# Mutating a minibinder against an Asp23/Gls24 family protein

The target is an Asp23/Gls24 family envelope stress response protein from an Erysipelotrichaceae bacterium: MIKLSDNENGIIVLKKDVFTSIAYISALEEKGILLDKGTFKKHVTCKIQEGKVSVAIDLKIRYGQNVQKTCTNVQNRVYKSIHDMTDIKCEVVDVNVIGFNFSAQ

The starting binder has 67 residues: VIIPYRVGDELLDVSLEQDDEGEWWFVVRARGAERPLFRIRYEAEEIPPDPEAAIRALADEHLANNN

Predicted complex (target, then binder):
């Protein structure tokens, strides 16, 4: 858990699920990736240590797509979305390509 | 084994690495960086007998079309 604020008005605390949910939604915006909807909690993980947030995403990429560009775009989307929504700057966003989609489409 | 590999104007370090769970990964780093930019699951039944050749083949497959 990470404390977002602690002031005279009260305390706001963010759990890991907030970060993994934002990461999941943000990553889905990138074209040509696949994330299993039913098991996204196994493929999108978050670590919080010493107030620092790190996210890891396991995804598949459409075969033939530019892998480096796609992975970089996912990282940037996730990094930006977490910062925009929580004001937390992620230490790390790791992308693990666990396979490719060989669909004829 | 870590091999330099060029994509456009960028020189990358590519390698085949095993994680703590025994899974193999094709790992891509910016030249001289500690942290991977990303990694790609390597699903062969056996480690290739010539790791440098395997690493070059993986880089050719996944990075060479990145224009």
């Amino acid at each position: 858990m990470i404390k977002l604020s602690d002031n005279e008005n009260g305390i706001i605390v963010l759990k890991k699920d907030v970060f993994t949910s934002i990461a999941y939604i943000s990553a889905l915006e990138e074209k040509g990736i696949l994330l299993d909807k039913g098991t996204f909690k196994k493929h999108v993980t978050c670590k919080i240590q010493e107030g620092k947030v790190s996210v890891a995403i396991d995804l598949k990429i459409r075969y033939g797509q530019n892998v480096q560009k796609t992975c970089t775009n996912v990282q940037n989307r996730v990094y930006k979305s977490i910062h925009d929504m929580t004001d937390i700057k992620c230490e790390v966003v790791d992308v693990n390509v666990i396979g490719f989609n060989f669909s004829a489409q | 084994v870590i091999i330099p590999y060029r994509v456009g104007d960028e020189l990358l370090d590519v390698s085949l690495e095993q994680d703590d769970e025994g899974e193999w990964w094709f790992v891509v780093r910016a030249r001289g960086a500690e942290r991977p930019l990303f990694r790609i699951r390597y699903e062969a039944e056996e480690i290739p007998p010539d790791p440098e050749a395997a690493i070059r083949a993986l880089a050719d497959e996944h990075l060479a079309n990145n224009n």

At the site, the binder's fourth strand pairs with target Val95 and Val97, beside a target helix bearing Val67, Gln68, Cys71 and Gln75. All structures and outcomes here are model predictions, and experiments might show otherwise.

Each mutant alters the binder and is compared with the working design, the best so far.

## Arg35→Lys, Pro36→Ser

Problem: Loop residue Arg35 rests on target Val92 and forms a salt bridge with Asp94, while Pro36 has no stable partner. What do lysine and serine do?

Solution: The mutant underperforms badly in silico, with no reliable pose. Lysine keeps the charge, and the contacts don't explain why this pair fails here.

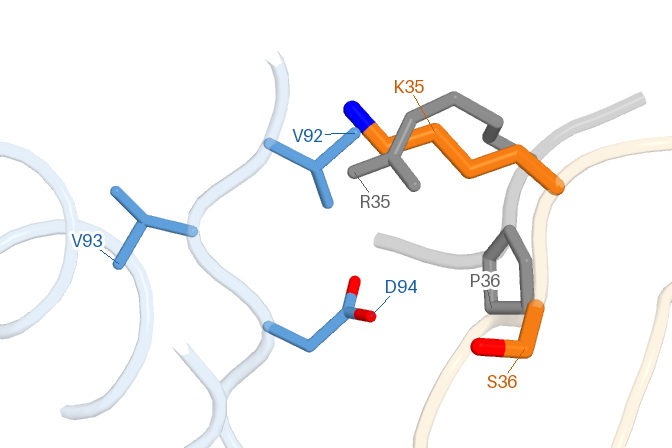
Arg35→Lys and Pro36→Ser near target Val92, Val93 and Asp94, with old side chains gray, new ones orange and target residues blue. Dashes in these pictures mark polar contacts in a single prediction; only those that persist from model to model count as bonds in the text.

## Arg39→Met, Glu61→Leu

Problem: Arg39 pairs its backbone with target Val95 and Val97, and both packs against and hydrogen-bonds to Asn96. Helical Glu61 grazes target Tyr63. How do methionine and leucine fare?

Solution: They are predicted to be very harmful, leaving the placement uncertain. Methionine may lack the polar tip that Asn96 favors.

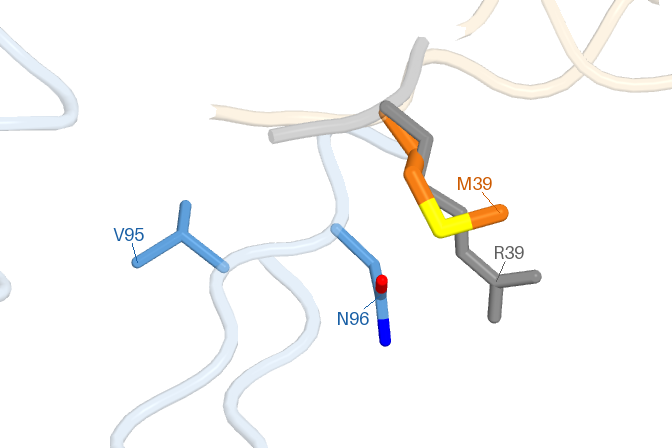
Arg39→Met overlaid on the earlier pose, near target Val95 and Asn96.

## Ala30→Arg, Glu45→Arg

Problem: Neither Ala30, in the third strand, nor loop residue Glu45 steadily touches the target. What happens with two arginines?

Solution: This mutant outperforms in silico and becomes the working design. Neither arginine gains a lasting partner, so contacts leave the improvement unexplained.

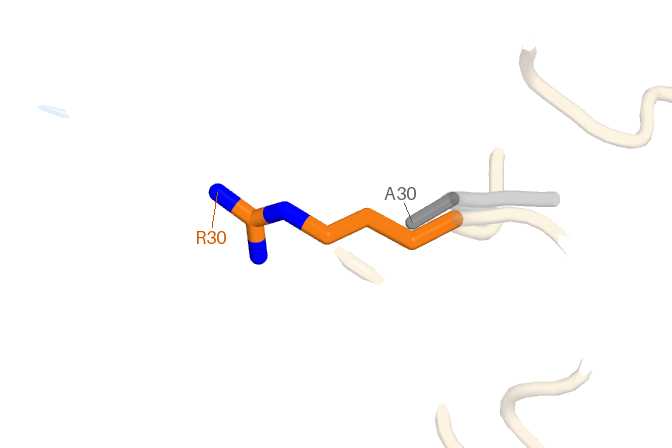
Ala30→Arg, with no target residue close enough to draw.

## Arg41→Pro, Asn67→Lys

Problem: Arg41 pairs its backbone with target Val97 and lies against Ile98. The binder's terminal Asn67 brushes target Asn66. What follows from proline and lysine?

Solution: The predicted harm is large, and no dependable pose emerges. Proline lacks a backbone NH and probably disrupts the strand pairing.

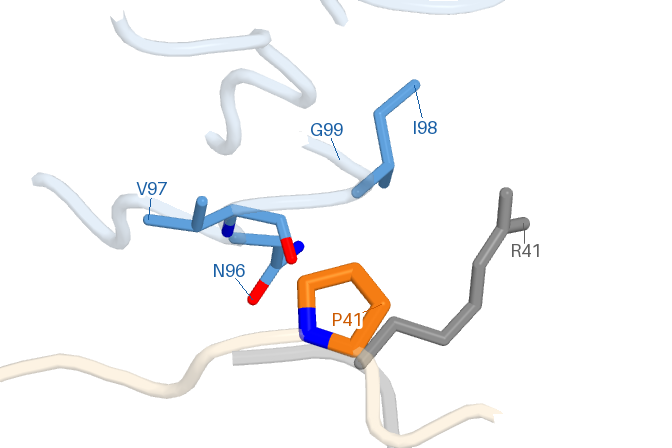
Arg41→Pro overlaid on the earlier pose, near target Val97 and Ile98.

## Ile40→Lys, Arg41→Phe

Problem: Ile40 nestles against target Val67, Val97 and Phe100, while Arg41 meets Val97 and Ile98. How do lysine and phenylalanine compare?

Solution: They underperform severely in silico, without a settled pose. Burying lysine's charge in a hydrophobic patch is the likelier cause.

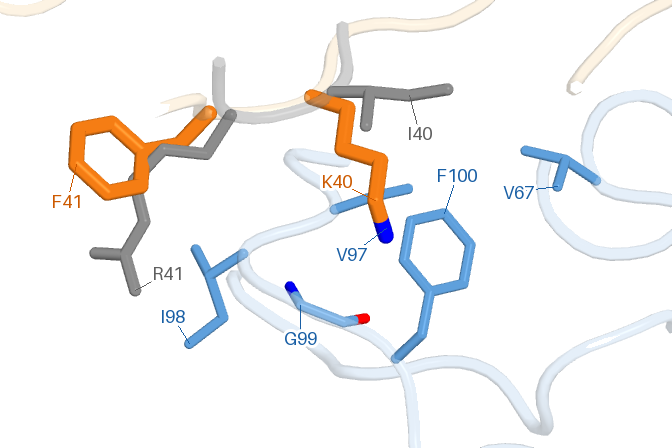
Ile40→Lys and Arg41→Phe overlaid on the earlier pose, near target Val67, Val97, Ile98 and Phe100.

## Phe38→Val, Arg39→Gln, Glu61→Ala

Problem: Phe38 covers target Val67, Gln68 and Cys71, Arg39 engages Val95 through Val97, and Glu61 skims Tyr63. What do three smaller side chains do?

Solution: The trio is predicted to be very harmful, with no trustworthy placement. Valine probably cannot fill the ring's space, and glutamine may suit Asn96 less well.

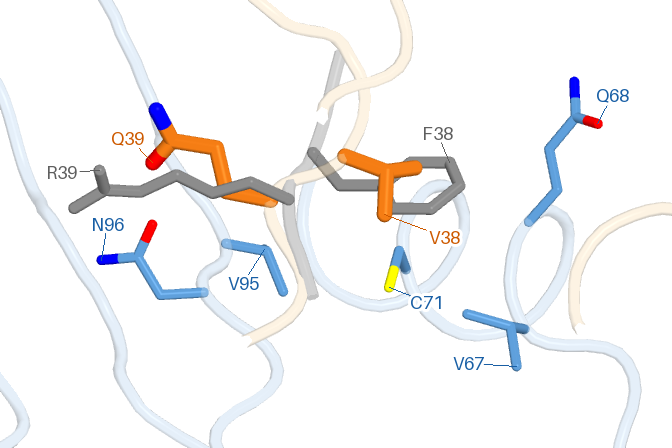
Phe38→Val and Arg39→Gln overlaid on the earlier pose, near target Val67, Gln68, Cys71 and Asn96.

## Arg35→Pro, His62→Val

Problem: Arg35 meets target Val92 and Asp94, and helical His62 leans on target Phe100. What is the effect of proline and valine?

Solution: In silico the mutant underperforms by a wide margin and finds no clear pose. Losing either the salt bridge or the ring contact could contribute.

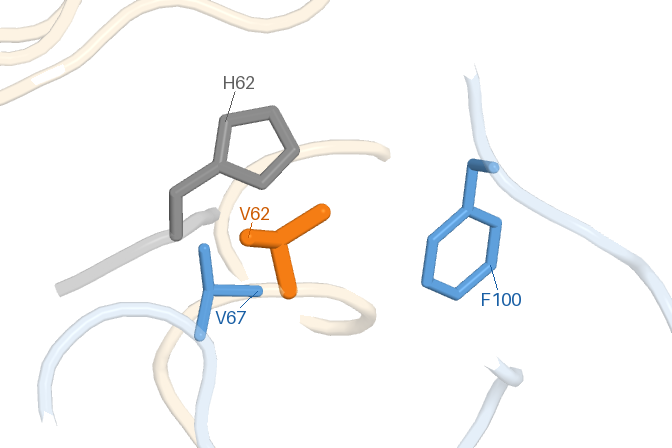
His62→Val near target Val67 and Phe100.

## Glu10→Leu, Arg41→Tyr

Problem: Glu10, in the second strand, hydrogen-bonds to target Gln68, and Arg41 contacts Val97 and Ile98. How do leucine and tyrosine perform?

Solution: The pair is predicted to be harmful. Tyr41 keeps arginine's contacts and Phe38 gains target Val95, but Leu10 only packs against Gln68. The missing hydrogen bond may be the cost.

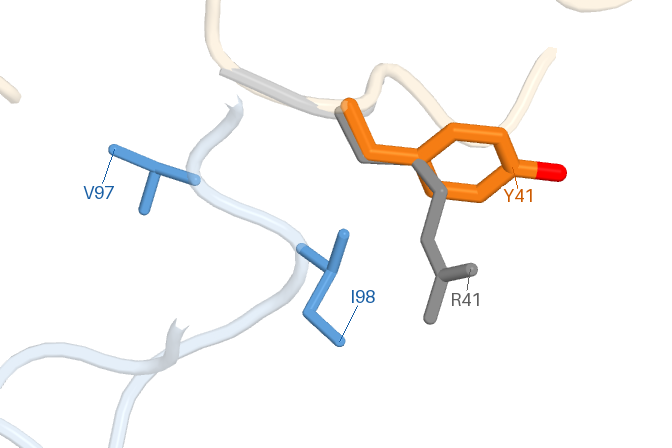
Arg41→Tyr near target Val97 and Ile98.

## Leu12→Phe, Arg35→Gln

Problem: Second-strand Leu12 hardly reaches target Gln68, while Arg35 contacts Val92 and Asp94. What do phenylalanine and glutamine bring?

Solution: They underperform greatly in silico, and the pose is unresolved. Neutral glutamine cannot form a salt bridge, and phenylalanine might crowd the binder's fold.

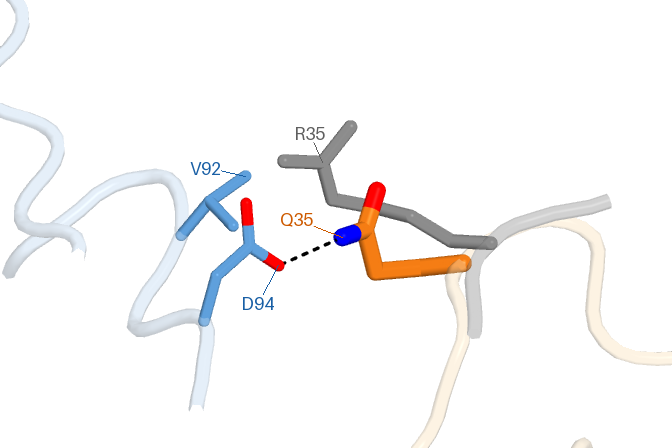
Arg35→Gln near target Val92 and Asp94.

## Glu10→Pro, His62→Asn

Problem: Glu10 hydrogen-bonds to target Gln68, and His62 rests on Phe100. What happens with proline and asparagine?

Solution: These mutations are predicted to be harmful. Pro10 loses its partner, Asn62 only grazes target Val67 and Phe100, and Arg39 stops packing against Asn96. Both flanks of the interface seem to loosen.

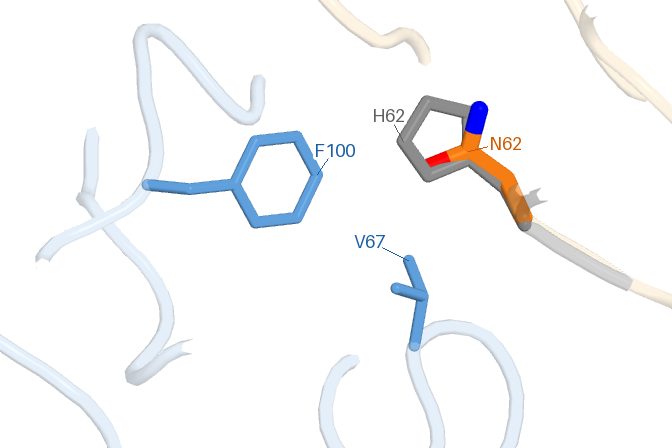
His62→Asn near target Val67 and Phe100.

## Ala33→Gly, Glu34→Leu, Pro36→Ser

Problem: These three loop residues have no steady hold on the target. How do glycine, leucine and serine fare?

Solution: The mutant outperforms in silico and is the new working design. Ser36 packs against target Val93 and hydrogen-bonds to its backbone, Leu34 brushes Asn76, and Gly33 stays free. Arg30 gains hydrogen bonds to target Thr72 and Gln75, and Leu37's backbone gains one to Asp94, though Arg35 leaves Val92.

The loop probably settles into a closer fit. Ser36 also appeared in the first mutant, so its neighbors seem to matter.

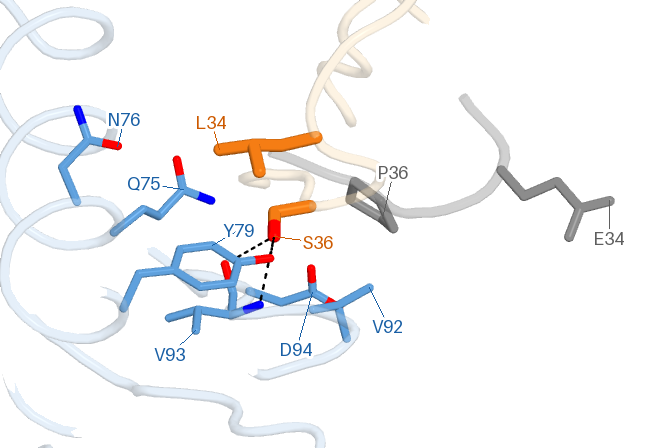
Glu34→Leu and Pro36→Ser near target Asn76, Tyr79 and Val93, with the old binder overlaid on the new pose.

## Glu10→Arg, Leu37→Pro, Arg41→Tyr

Problem: Leu37's backbone hydrogen-bonds to target Gln75, Asp94 and Val95. Glu10 meets Gln68, and Arg41 meets Val97 and Ile98. What do arginine at 10, proline at 37 and tyrosine at 41 do?

Solution: Severe harm is predicted, with no reliable pose. Tyr41 preserved its contacts earlier, so suspicion falls on proline disturbing the backbone bonds, or on the charge reversal at 10.

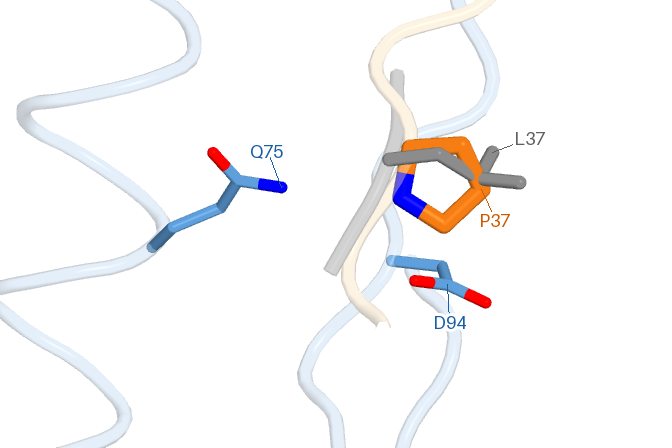
Leu37→Pro overlaid on the earlier pose, near target Gln75 and Asp94.

## Leu12→Ser, Arg39→Ile

Problem: Leu12 skims target Gln68, and Arg39 runs along Val95 through Val97. How do serine and isoleucine compare?

Solution: They underperform heavily in silico, leaving the placement in doubt. Isoleucine suits strands but offers Asn96 no side-chain hydrogen bond, and serine may weaken the binder's own packing.

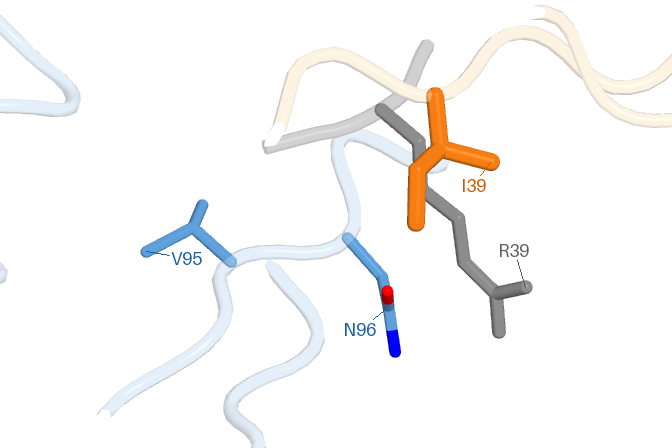
Arg39→Ile overlaid on the earlier pose, near target Val95 and Asn96.

## Arg30→Val, Arg39→Gly

Problem: Arg30 hydrogen-bonds to target Thr72 and Gln75, and Arg39 to Val95, Asn96 and Val97. What follows from valine and glycine?

Solution: The pair is predicted to be very harmful, and no convincing pose appears. Both polar tips are gone, and flexible glycine probably destabilizes the strand.

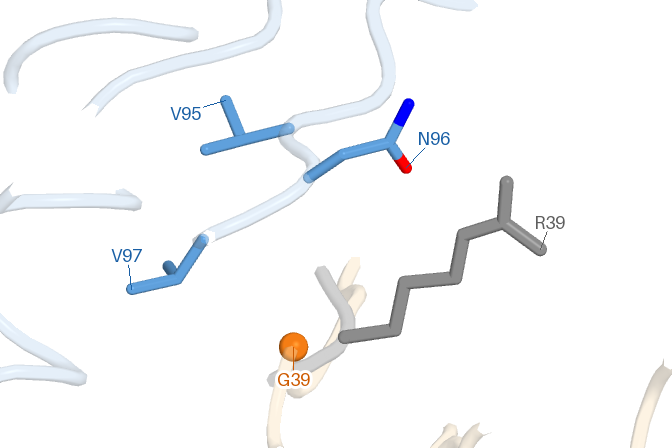
Arg39→Gly overlaid on the earlier pose, near target Val95, Asn96 and Val97.

## Ser36→Pro, Asn66→Pro

Problem: Ser36 engages target Val93, and the binder's Asn66 lightly touches the target's Asn66. What do two prolines do?

Solution: This mutant underperforms in silico. Pro36 merely grazes target Asp94, and Pro66 has no steady partner. Arg35 regains Val92 and Asp94, but Arg30's hydrogen bonds and Leu37's bond to Asp94 vanish. This reversal suggests that serine supports the rearranged loop.

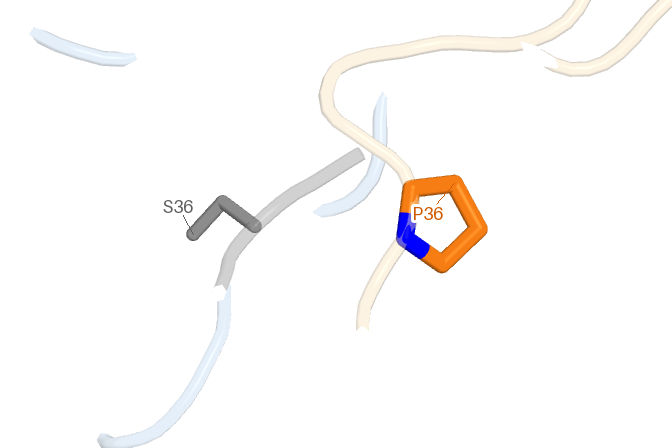
Ser36→Pro, with the old binder overlaid on the new pose and no target residue close enough to draw.

## Arg35→Lys, Pro51→Arg

Problem: Arg35 now forms a salt bridge with target Glu91, and helical Pro51 has no regular target contact. How do lysine and arginine perform?

Solution: They are predicted to be helpful and are carried forward. Lys35 keeps the salt bridge and Arg51 finds no partner, so contacts don't explain the gain. Lys35 with Ser36 fared badly in the first mutant, which suggests that the surrounding sequence matters.

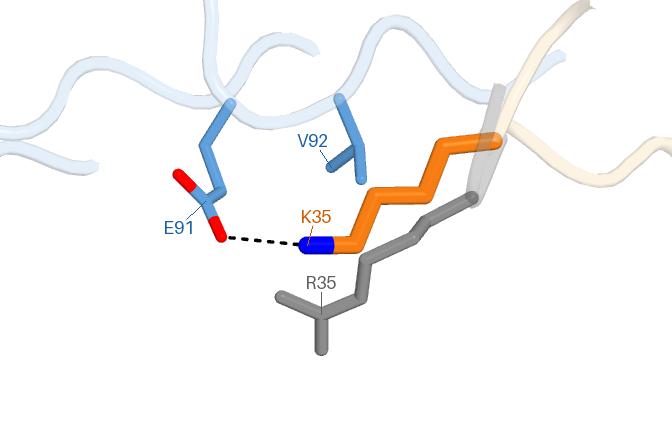
Arg35→Lys near target Glu91 and Val92.

## What the target wants

The best design carries Ala30→Arg, Ala33→Gly, Glu34→Leu, Arg35→Lys, Pro36→Ser, Glu45→Arg and Pro51→Arg. It far outperforms the start in silico, with a confidently modelled interface: VIIPYRVGDELLDVSLEQDDEGEWWFVVRRRGGLKSLFRIRYEAREIPPDREAAIRALADEHLANNN

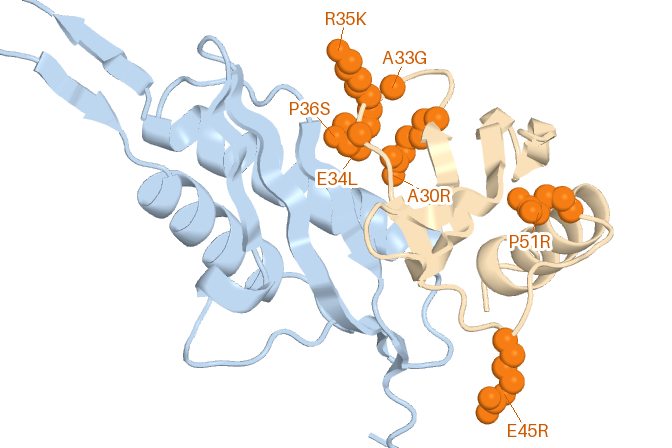
The final complex, with the target pale blue, the binder pale orange and the changed side chains as orange spheres.

Mutations always came in groups, so each position's role is inferred. The predictions favor a regular backbone from binder Leu37 to Arg41, paired with target Val95 and Val97. Along it, they favor an aromatic residue at 38 against the target helix, arginine at 39 for Asn96, and a hydrophobic residue at 40 for Val67, Val97 and Phe100.

Around that strand, they favor binder Glu10 and Arg30 for hydrogen bonds to the target helix, and His62 against Phe100. The preferred loop has Leu34 on target Gln75 and Tyr79, a positive charge at 35 for Glu91, and a small polar Ser36 for Val93. They disfavor proline at 37 or 41, charge at 40, a smaller side chain at 38 and replacing Arg39.